# A nanobody against a bacterial MmcQ/YjbR family protein

The most distinctive residue of this site is a loop tryptophan, a broad aromatic ring followed in sequence by an arginine and a lysine. It belongs to our target, a bacterial DNA-binding protein of the MmcQ/YjbR family, and the binder is a 125-residue nanobody. All structures and binding changes here are computed, not measured.

Target: MIDEALFESENAQKNIEYVEQKYGDTLEYLWRKFPNNAIWRRKDNRKWYAALLKIPKSKLGLVSNECVEILNVKVDCAEIDFLVDCQKYFAGYHMNKKHWVTICLDGSVDFEELCERIDASYLLAKKRG

Starting nanobody: QVQLQESGGGLVQAGGSLRLSCAASGGTDSILVRGWFRQAPGKEREFVAASETDSGSTYYADSVRGRFTISRDNAKNTVYLEMNSLKPEDTAVYYCAANEFSEPFYDSSRAWQFWGQGTQVTVSS

Predicted complex (target, then binder):
Amino acid sequence: MIDEALFESENAQKNIEYVEQKYGDTLEYLWRKFPNNAIWRRKDNRKWYAALLKIPKSKLGLVSNECVEILNVKVDCAEIDFLVDCQKYFAGYHMNKKHWVTICLDGSVDFEELCERIDASYLLAKKRG
Amino acid sequence: QVQLQESGGGLVQAGGSLRLSCAASGGTDSILVRGWFRQAPGKEREFVAASETDSGSTYYADSVRGRFTISRDNAKNTVYLEMNSLKPEDTAVYYCAANEFSEPFYDSSRAWQFWGQGTQVTVSS
Repeated sequence: MIDEALFESENAQKNIEYVEQKYGDTLEYLWRKFPNNAIWRRKDNRKWYAALLKIPKSKLGLVSNECVEILNVKVDCAEIDFLVDCQKYFAGYHMNKKHWVTICLDGSVDFEELCERIDASYLLAKKRG
Repeated sequence: QVQLQESGGGLVQAGGSLRLSCAASGGTDSILVRGWFRQAPGKEREFVAASETDSGSTYYADSVRGRFTISRDNAKNTVYLEMNSLKPEDTAVYYCAANEFSEPFYDSSRAWQFWGQGTQVTVSS
């Protein structure tokens, strides 16, 4: 409930509800200096499968001083080069860019696609080395 | 899964030097940051130093800046902590840590994903 108050976009709030309903997971706020940075991790192995952040658009290389909420998810390394288009999908912000992408929660990617990406990331985070 | 193994701890006189090593194995291509924390008895783990894999940027806690140096050997998948001008206050168990997340504020131990077993450093007066 408190973590929903920190993210304002419709799709961020819907993603929070989706993850809680499907996986029973809640956001973890791990940095007191960055209260708008939160992550989800799997209960069984504690690996991260998604993150929600609020960042200036300029951090994604966009020409804007406005902030945007973003979703970071794991993707298959083979998908990175054709998924990242610098419009809807960006190289993973604060994440290893060989394994993670960033999606803006500005409506450009619809909620069904966001859920599919969360689900795929959840499965990838289960993989053993 | 990433595994981290520290070595090089021990007993040293105040003013002395020590070099810690942390060898990484198992899926290390995903690692973006490697670092060191320490924990004195009865205290929480505190950040010591970090090194970003791609940029080479380094970060230090104020208490060790100028005395400790983090470095790495990519061929050996190993990071080092060179500790100089050691003080009794540096006595702690030193933990190697690694993360798939890069963030300019590395001081939250809860944000780090992989941890070594720790190596004891004792600085006698």

Numbering runs sequentially along each chain, with no antibody scheme applied, so that tryptophan is the target's W31. Each variant is compared with the baseline, the best design up to that point. The starting nanobody has no reliably predicted pose.

## The binder's CDR1 and CDR3

With I31->L + A111->V, the binder's predicted affinity falls. These conservative mutations, in CDR1 and CDR3 respectively, leave the pose unresolved, so there are no contacts to explain the drop.

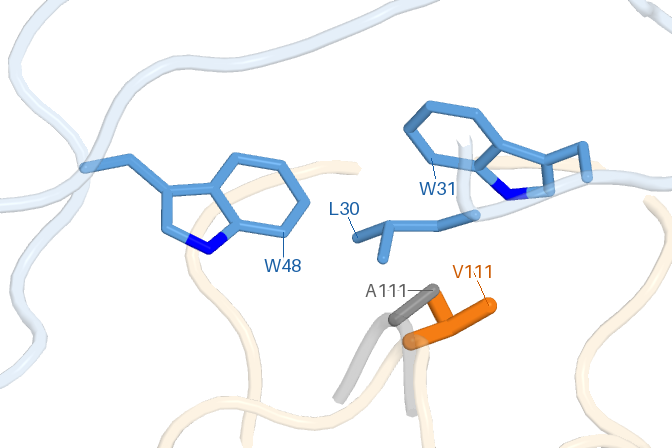
The A111->V mutation near target L30, W31 and W48, with the old side chain gray, the new one orange and target residues blue. These views use one predicted model apiece and draw its polar contacts as dashes; only those that persist from model to model count as bonds in the text.

If we make E103->N + P104->G in CDR3, predicted recognition of the target improves. A definite pose emerges, with the binder's N103 against target H94 and its G104 making no lasting contact. Removing a charge and freeing the backbone from proline could both help the loop settle. This pair becomes the baseline.

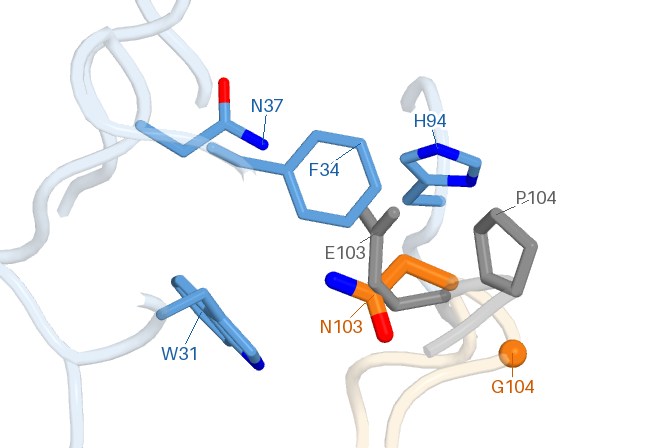
E103->N + P104->G, with target W31, F34, N37 and H94.

For L32->H + Q113->M, predicted binding moves downward. In the baseline, the binder's L32 in CDR1 rests on target M95 and N96, and its Q113 in CDR3 rests on target W48. The variant loses its defined pose. A polar ring may be a poor substitute beside methionine, but either mutation could be responsible.

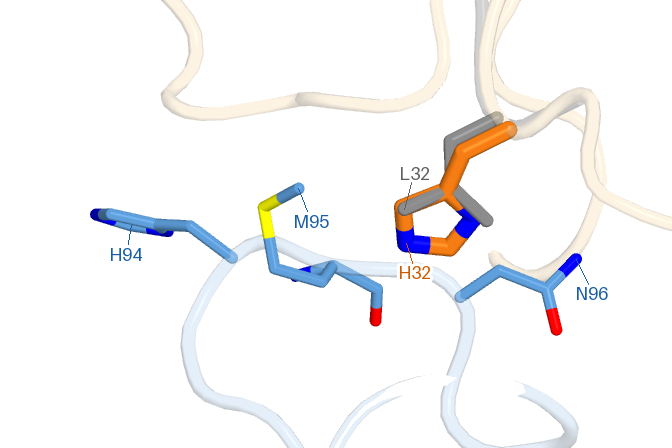
L32->H, with target H94, M95 and N96.

With N103->E + Q113->E in place, the binder is expected to bind far worse. Two neutral amides, which lay against target H94 and W48, become carboxylates, and the pose is again unresolved. Burying charge against rings is costly, which would fit the starting design also carrying E103 and lacking a clear pose.

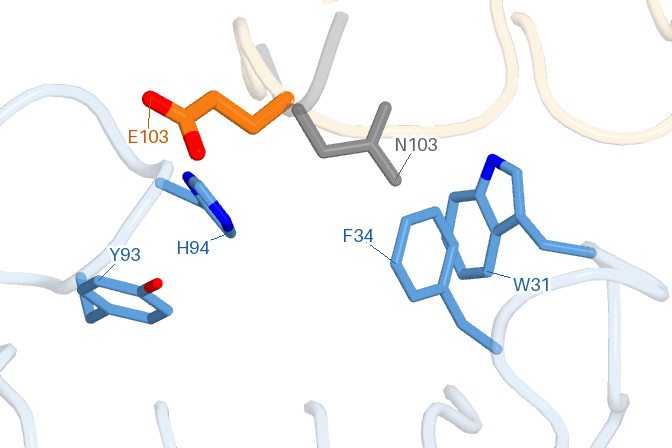
N103->E laid onto the earlier design's pose, with target W31, F34, Y93 and H94.

## The target's aromatic patch and its rim

The model gives E100->V + F101->I impaired binding. The binder's E100 forms a salt bridge with target K74, whereas valine only leans on target W48. The neighbouring F101 reaches target W31, W48, L53, H94 and M95, and the smaller isoleucine no longer reaches L53. The binder's S30 also leaves target H99, and its S102 loses a hydrogen bond to target H94. A new bond from binder R110 to the backbone of target Y29 apparently does not compensate.

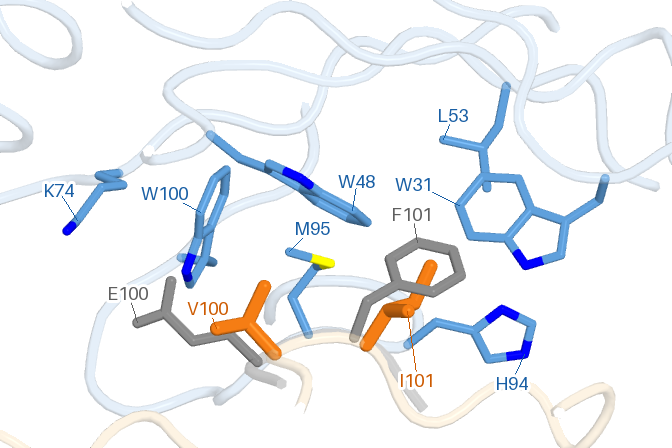
E100->V + F101->I, with target W31, W48, L53, K74, H94, M95 and W100.

The F101->Y + A111->V variant is predicted to be roughly neutral for affinity. Tyrosine keeps the phenylalanine's partners and adds a hydrogen bond to target H94, while valine covers target L30 and W31 as alanine did. The same S30 and S102 contacts disappear from the binder, and its R110 bonds to the target's Y29 backbone but approaches the like charge of target R32. Gains and losses may cancel, and the baseline stays.

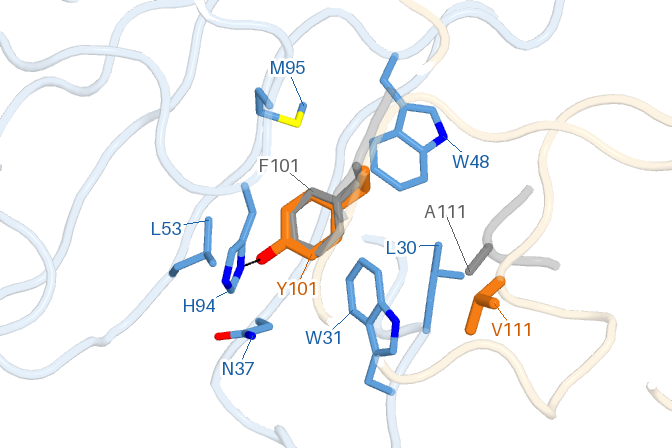
F101->Y + A111->V, with target L30, W31, N37, W48, L53, H94 and M95.

Through F105->R + S108->L, both in CDR3, modelled affinity falls. The binder's F105 lies across target K33 and F34. Arginine keeps the F34 contact and the backbone hydrogen bond to target W31 but loses K33, plausibly through charge repulsion. Leucine at 108 only grazes target L30 and R32, adding little to the serine's light touch on L30.

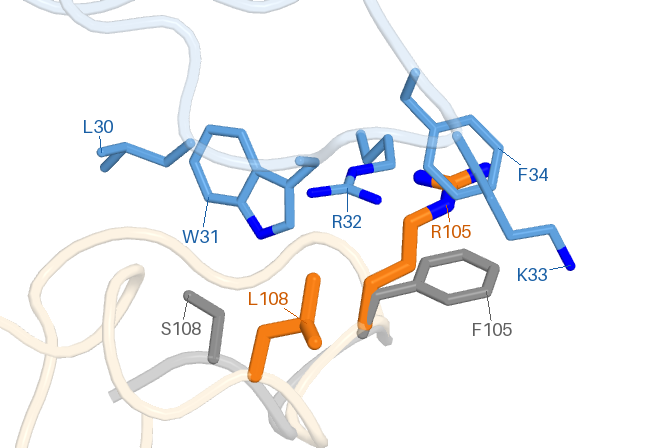
F105->R + S108->L, with target L30, W31, R32, K33 and F34.

Should we make F101->L + R110->G, predicted recognition deteriorates. Leucine retains target W31, W48 and M95 but gives up L53 and H94, again suggesting that an aromatic ring fills this space better. Glycine keeps the backbone hydrogen bond to target R41, but loses the arginine's salt bridge to target E28 and its contact with target L30. Both mutations remove interactions, so neither can be singled out.

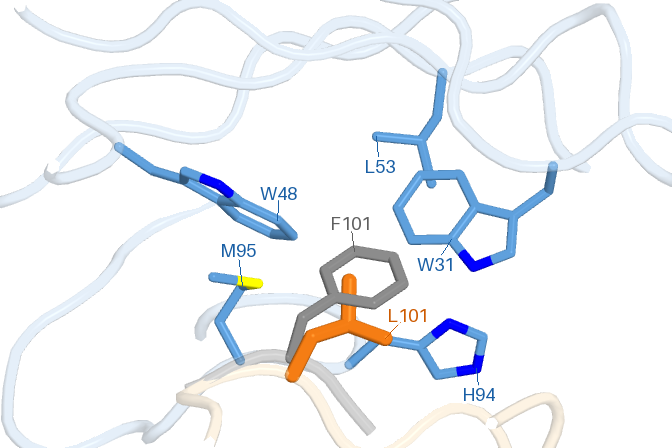
F101->L, with target W31, W48, L53, H94 and M95.

For N99->L + N103->F in CDR3, the predicted direction is downward. The binder's N99 only brushes target W48, and leucine finds no stable partner. Phenylalanine at 103 still meets target H94, but the pose shifts: binder D29 and S30 lose target H99, and binder F101 loses target L53. The added bulk may be displacing the loops.

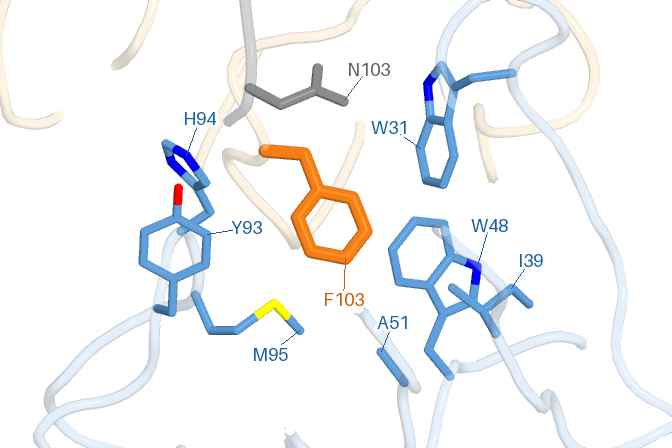
N103->F, with target W31, I39, W48, A51, Y93, H94 and M95.

Carrying S30->Q + F105->M, the binder is expected to bind about the same. In CDR1, glutamine trades the serine's contact with target H99 for glancing ones with target K74, N96 and H99. Methionine reproduces the phenylalanine's contacts with target W31, K33 and F34, and binder N103 now meets F34 too. Position 105 seems not to need a ring, but the baseline is unchanged.

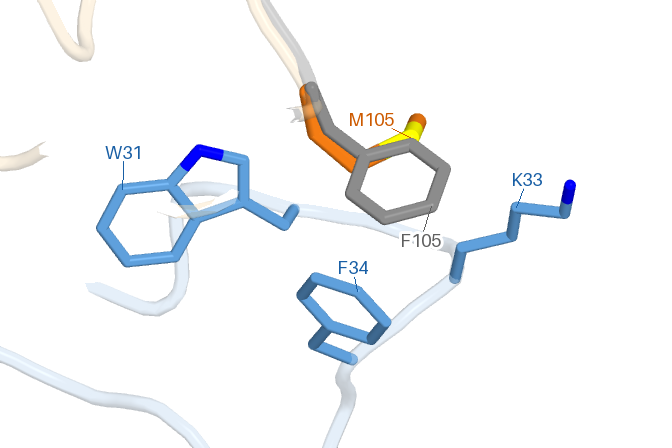
F105->M, with target W31, K33 and F34.

The model gives E100->Y + A111->N greatly impaired binding. No reliable pose remains. Tyrosine cannot replace the glutamate's salt bridge to target K74, and asparagine puts a polar group where alanine sat against target L30 and W31. Either mismatch could contribute.

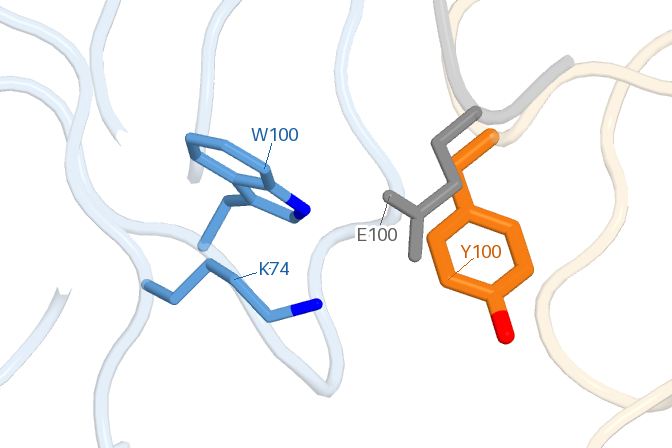
E100->Y laid onto the earlier design's pose, with target K74 and W100.

## The target loops around K33 and H99

The D29->P + F105->E variant is predicted to enhance affinity. In CDR1, proline keeps the backbone hydrogen bond to target N96 but loses the aspartate's bond to target H99. Glutamate at 105 lies along target W31, K33 and F34, and hydrogen bonds to the backbone of target R32 and K33 replace the earlier one to W31. A carboxylate should suit the backbone NH groups of this basic loop.

The binder's N103 also gains contact with target W31 and F34 and a hydrogen bond to target N37. Although binder E100 loses its salt bridge and binder S30 leaves target H99, both mutations carry forward as the baseline.

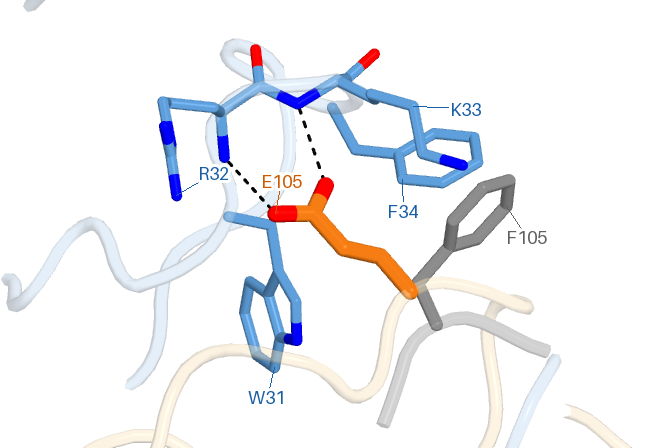
F105->E, with target W31, R32, K33 and F34.

With P29->D + R34->M in CDR1, predicted affinity falls. Aspartate keeps the backbone bond to target N96 without regaining H99, and neither side chain at 34 has a lasting target contact. Binder E105 exchanges its bonds to the target's R32 and K33 backbone for a salt bridge with K33, and binder N103 loses target N37. Perhaps the binder's R34 supports CDR3 indirectly, though the contacts do not show this.

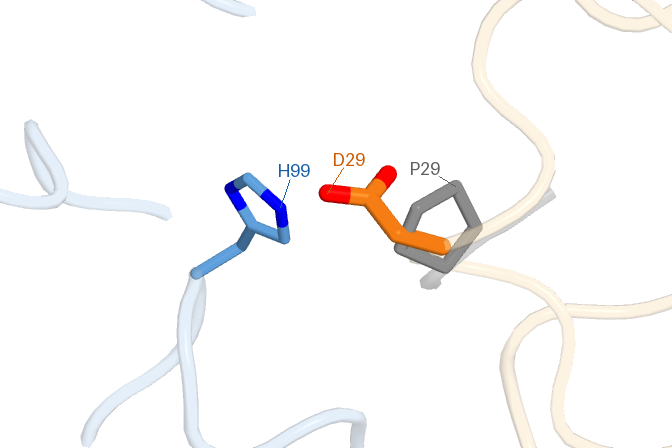
P29->D, with target H99.

If we make G27->E + S102->K, predicted recognition continues essentially unaltered. Glutamate in CDR1 adds a hydrogen bond to target H99 that glycine lacked, while binder N103 comes away from target H94. Lysine at 102 keeps the serine's bonds to H94, presumably because they use the binder's main chain. The baseline stays.

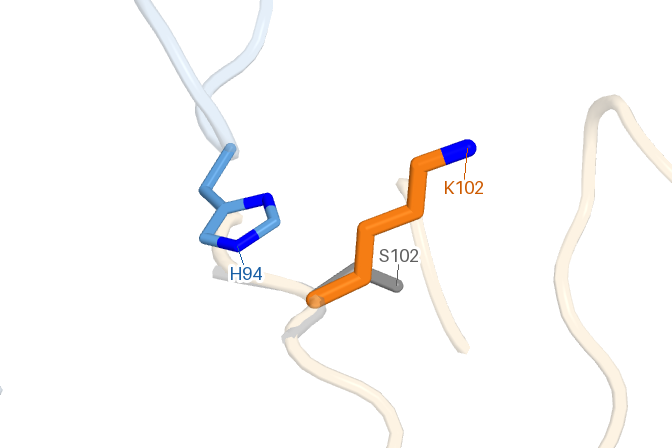
S102->K, with target H94.

## CDR1 and CDR3 along the target's H94 loop

For P29->D + L32->I, predicted binding moves upward. This time aspartate trades the backbone bond to target N96 for contact with target K98 and a hydrogen bond to target H99, and binder E100 recovers its salt bridge to target K74. Isoleucine meets target M95 and N96 just as leucine did. Since P29->D fared worse alongside R34->M, its context evidently matters, and the β-branched isoleucine may help position CDR1. This variant is the new baseline.

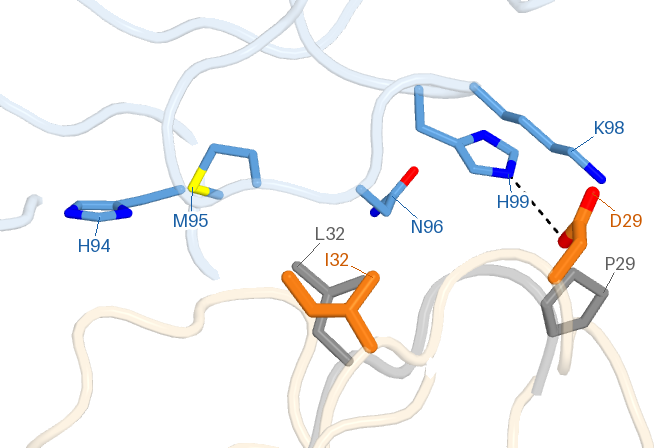
P29->D + L32->I, with target H94, M95, N96, K98 and H99.

With I32->L + A111->V in place, the binder is expected to bind far worse. Leucine retains target M95 and N96, while valine keeps target W31 but loses L30. Binder N103 loses its bond to target N37, and binder F114 picks up target K47. These modest changes do not explain so large a drop. A111->V was part of a neutral variant earlier, which casts suspicion on position 32, though in a different background.

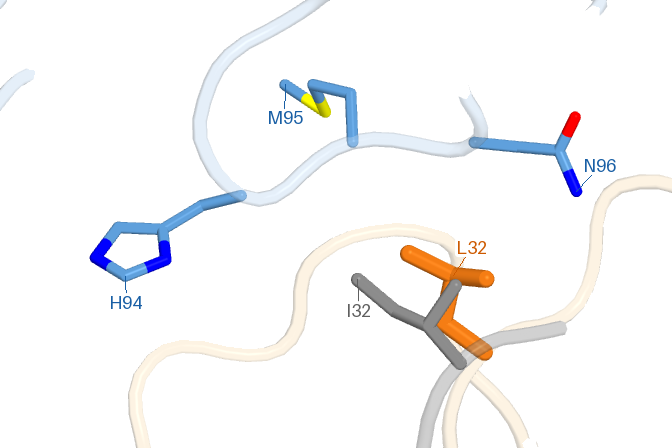
I32->L, with target H94, M95 and N96.

The model gives I32->L + N103->F greatly impaired binding. Leucine again keeps its partners. Phenylalanine meets target W31, L53 and H94, but gives up the asparagine's contact with F34 and its hydrogen bond to N37. Binder F101 loses target L53, suggesting that the two rings compete for room, and the bonds from binder D29 to target H99 and binder E100 to target K74 disappear.

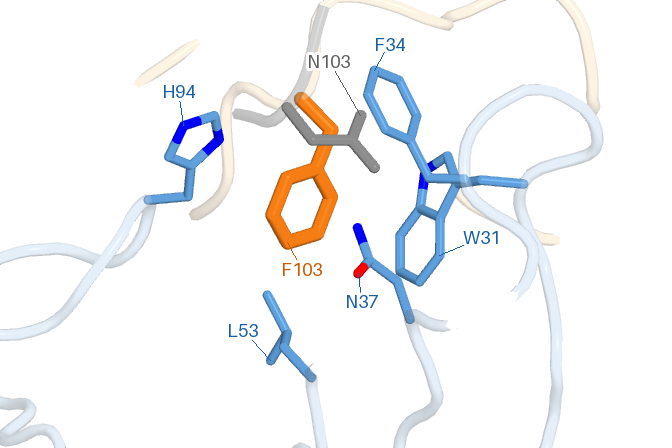
N103->F, with target W31, F34, N37, L53 and H94.

## What this target wants

The best design overall is the baseline reached with P29->D + L32->I. It differs from the start by L32->I + E103->N + P104->G + F105->E, has a confidently modelled interface and is predicted to bind far better.

Final nanobody: QVQLQESGGGLVQAGGSLRLSCAASGGTDSIIVRGWFRQAPGKEREFVAASETDSGSTYYADSVRGRFTISRDNAKNTVYLEMNSLKPEDTAVYYCAANEFSNGEYDSSRAWQFWGQGTQVTVSS

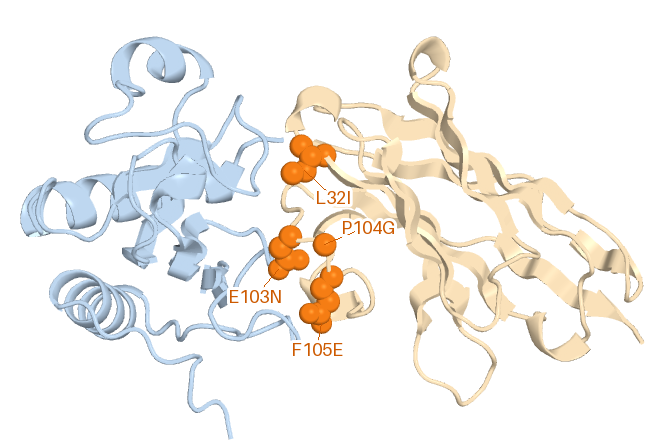
The whole final complex, with the target pale blue, the binder pale orange and side chains that differ from the start as orange spheres.

Since mutations came in pairs, preferences at single positions are inferences. The predictions favor a CDR3 built around an aromatic ring at 101, against target W31, W48, L53, H94 and M95. Beside it they favor an acid at 100 for target K74, main-chain bonding from 102 to target H94, and a small neutral amide at 103 for target N37. Glycine at 104 and glutamate at 105 go with a close fit to the target's W31 to F34 loop.

Around that core, the favored binder keeps R110 and a small, nonpolar A111 against target L30, and a neutral Q113 against target W48. In CDR1 it has isoleucine at 32 against target M95 and N96, supported by D29 reaching target K98 and H99.

The predictions argue against charge or bulk at binder position 103, a positive charge at 105, an aliphatic side chain at 101, replacing E100, and returning to leucine at 32.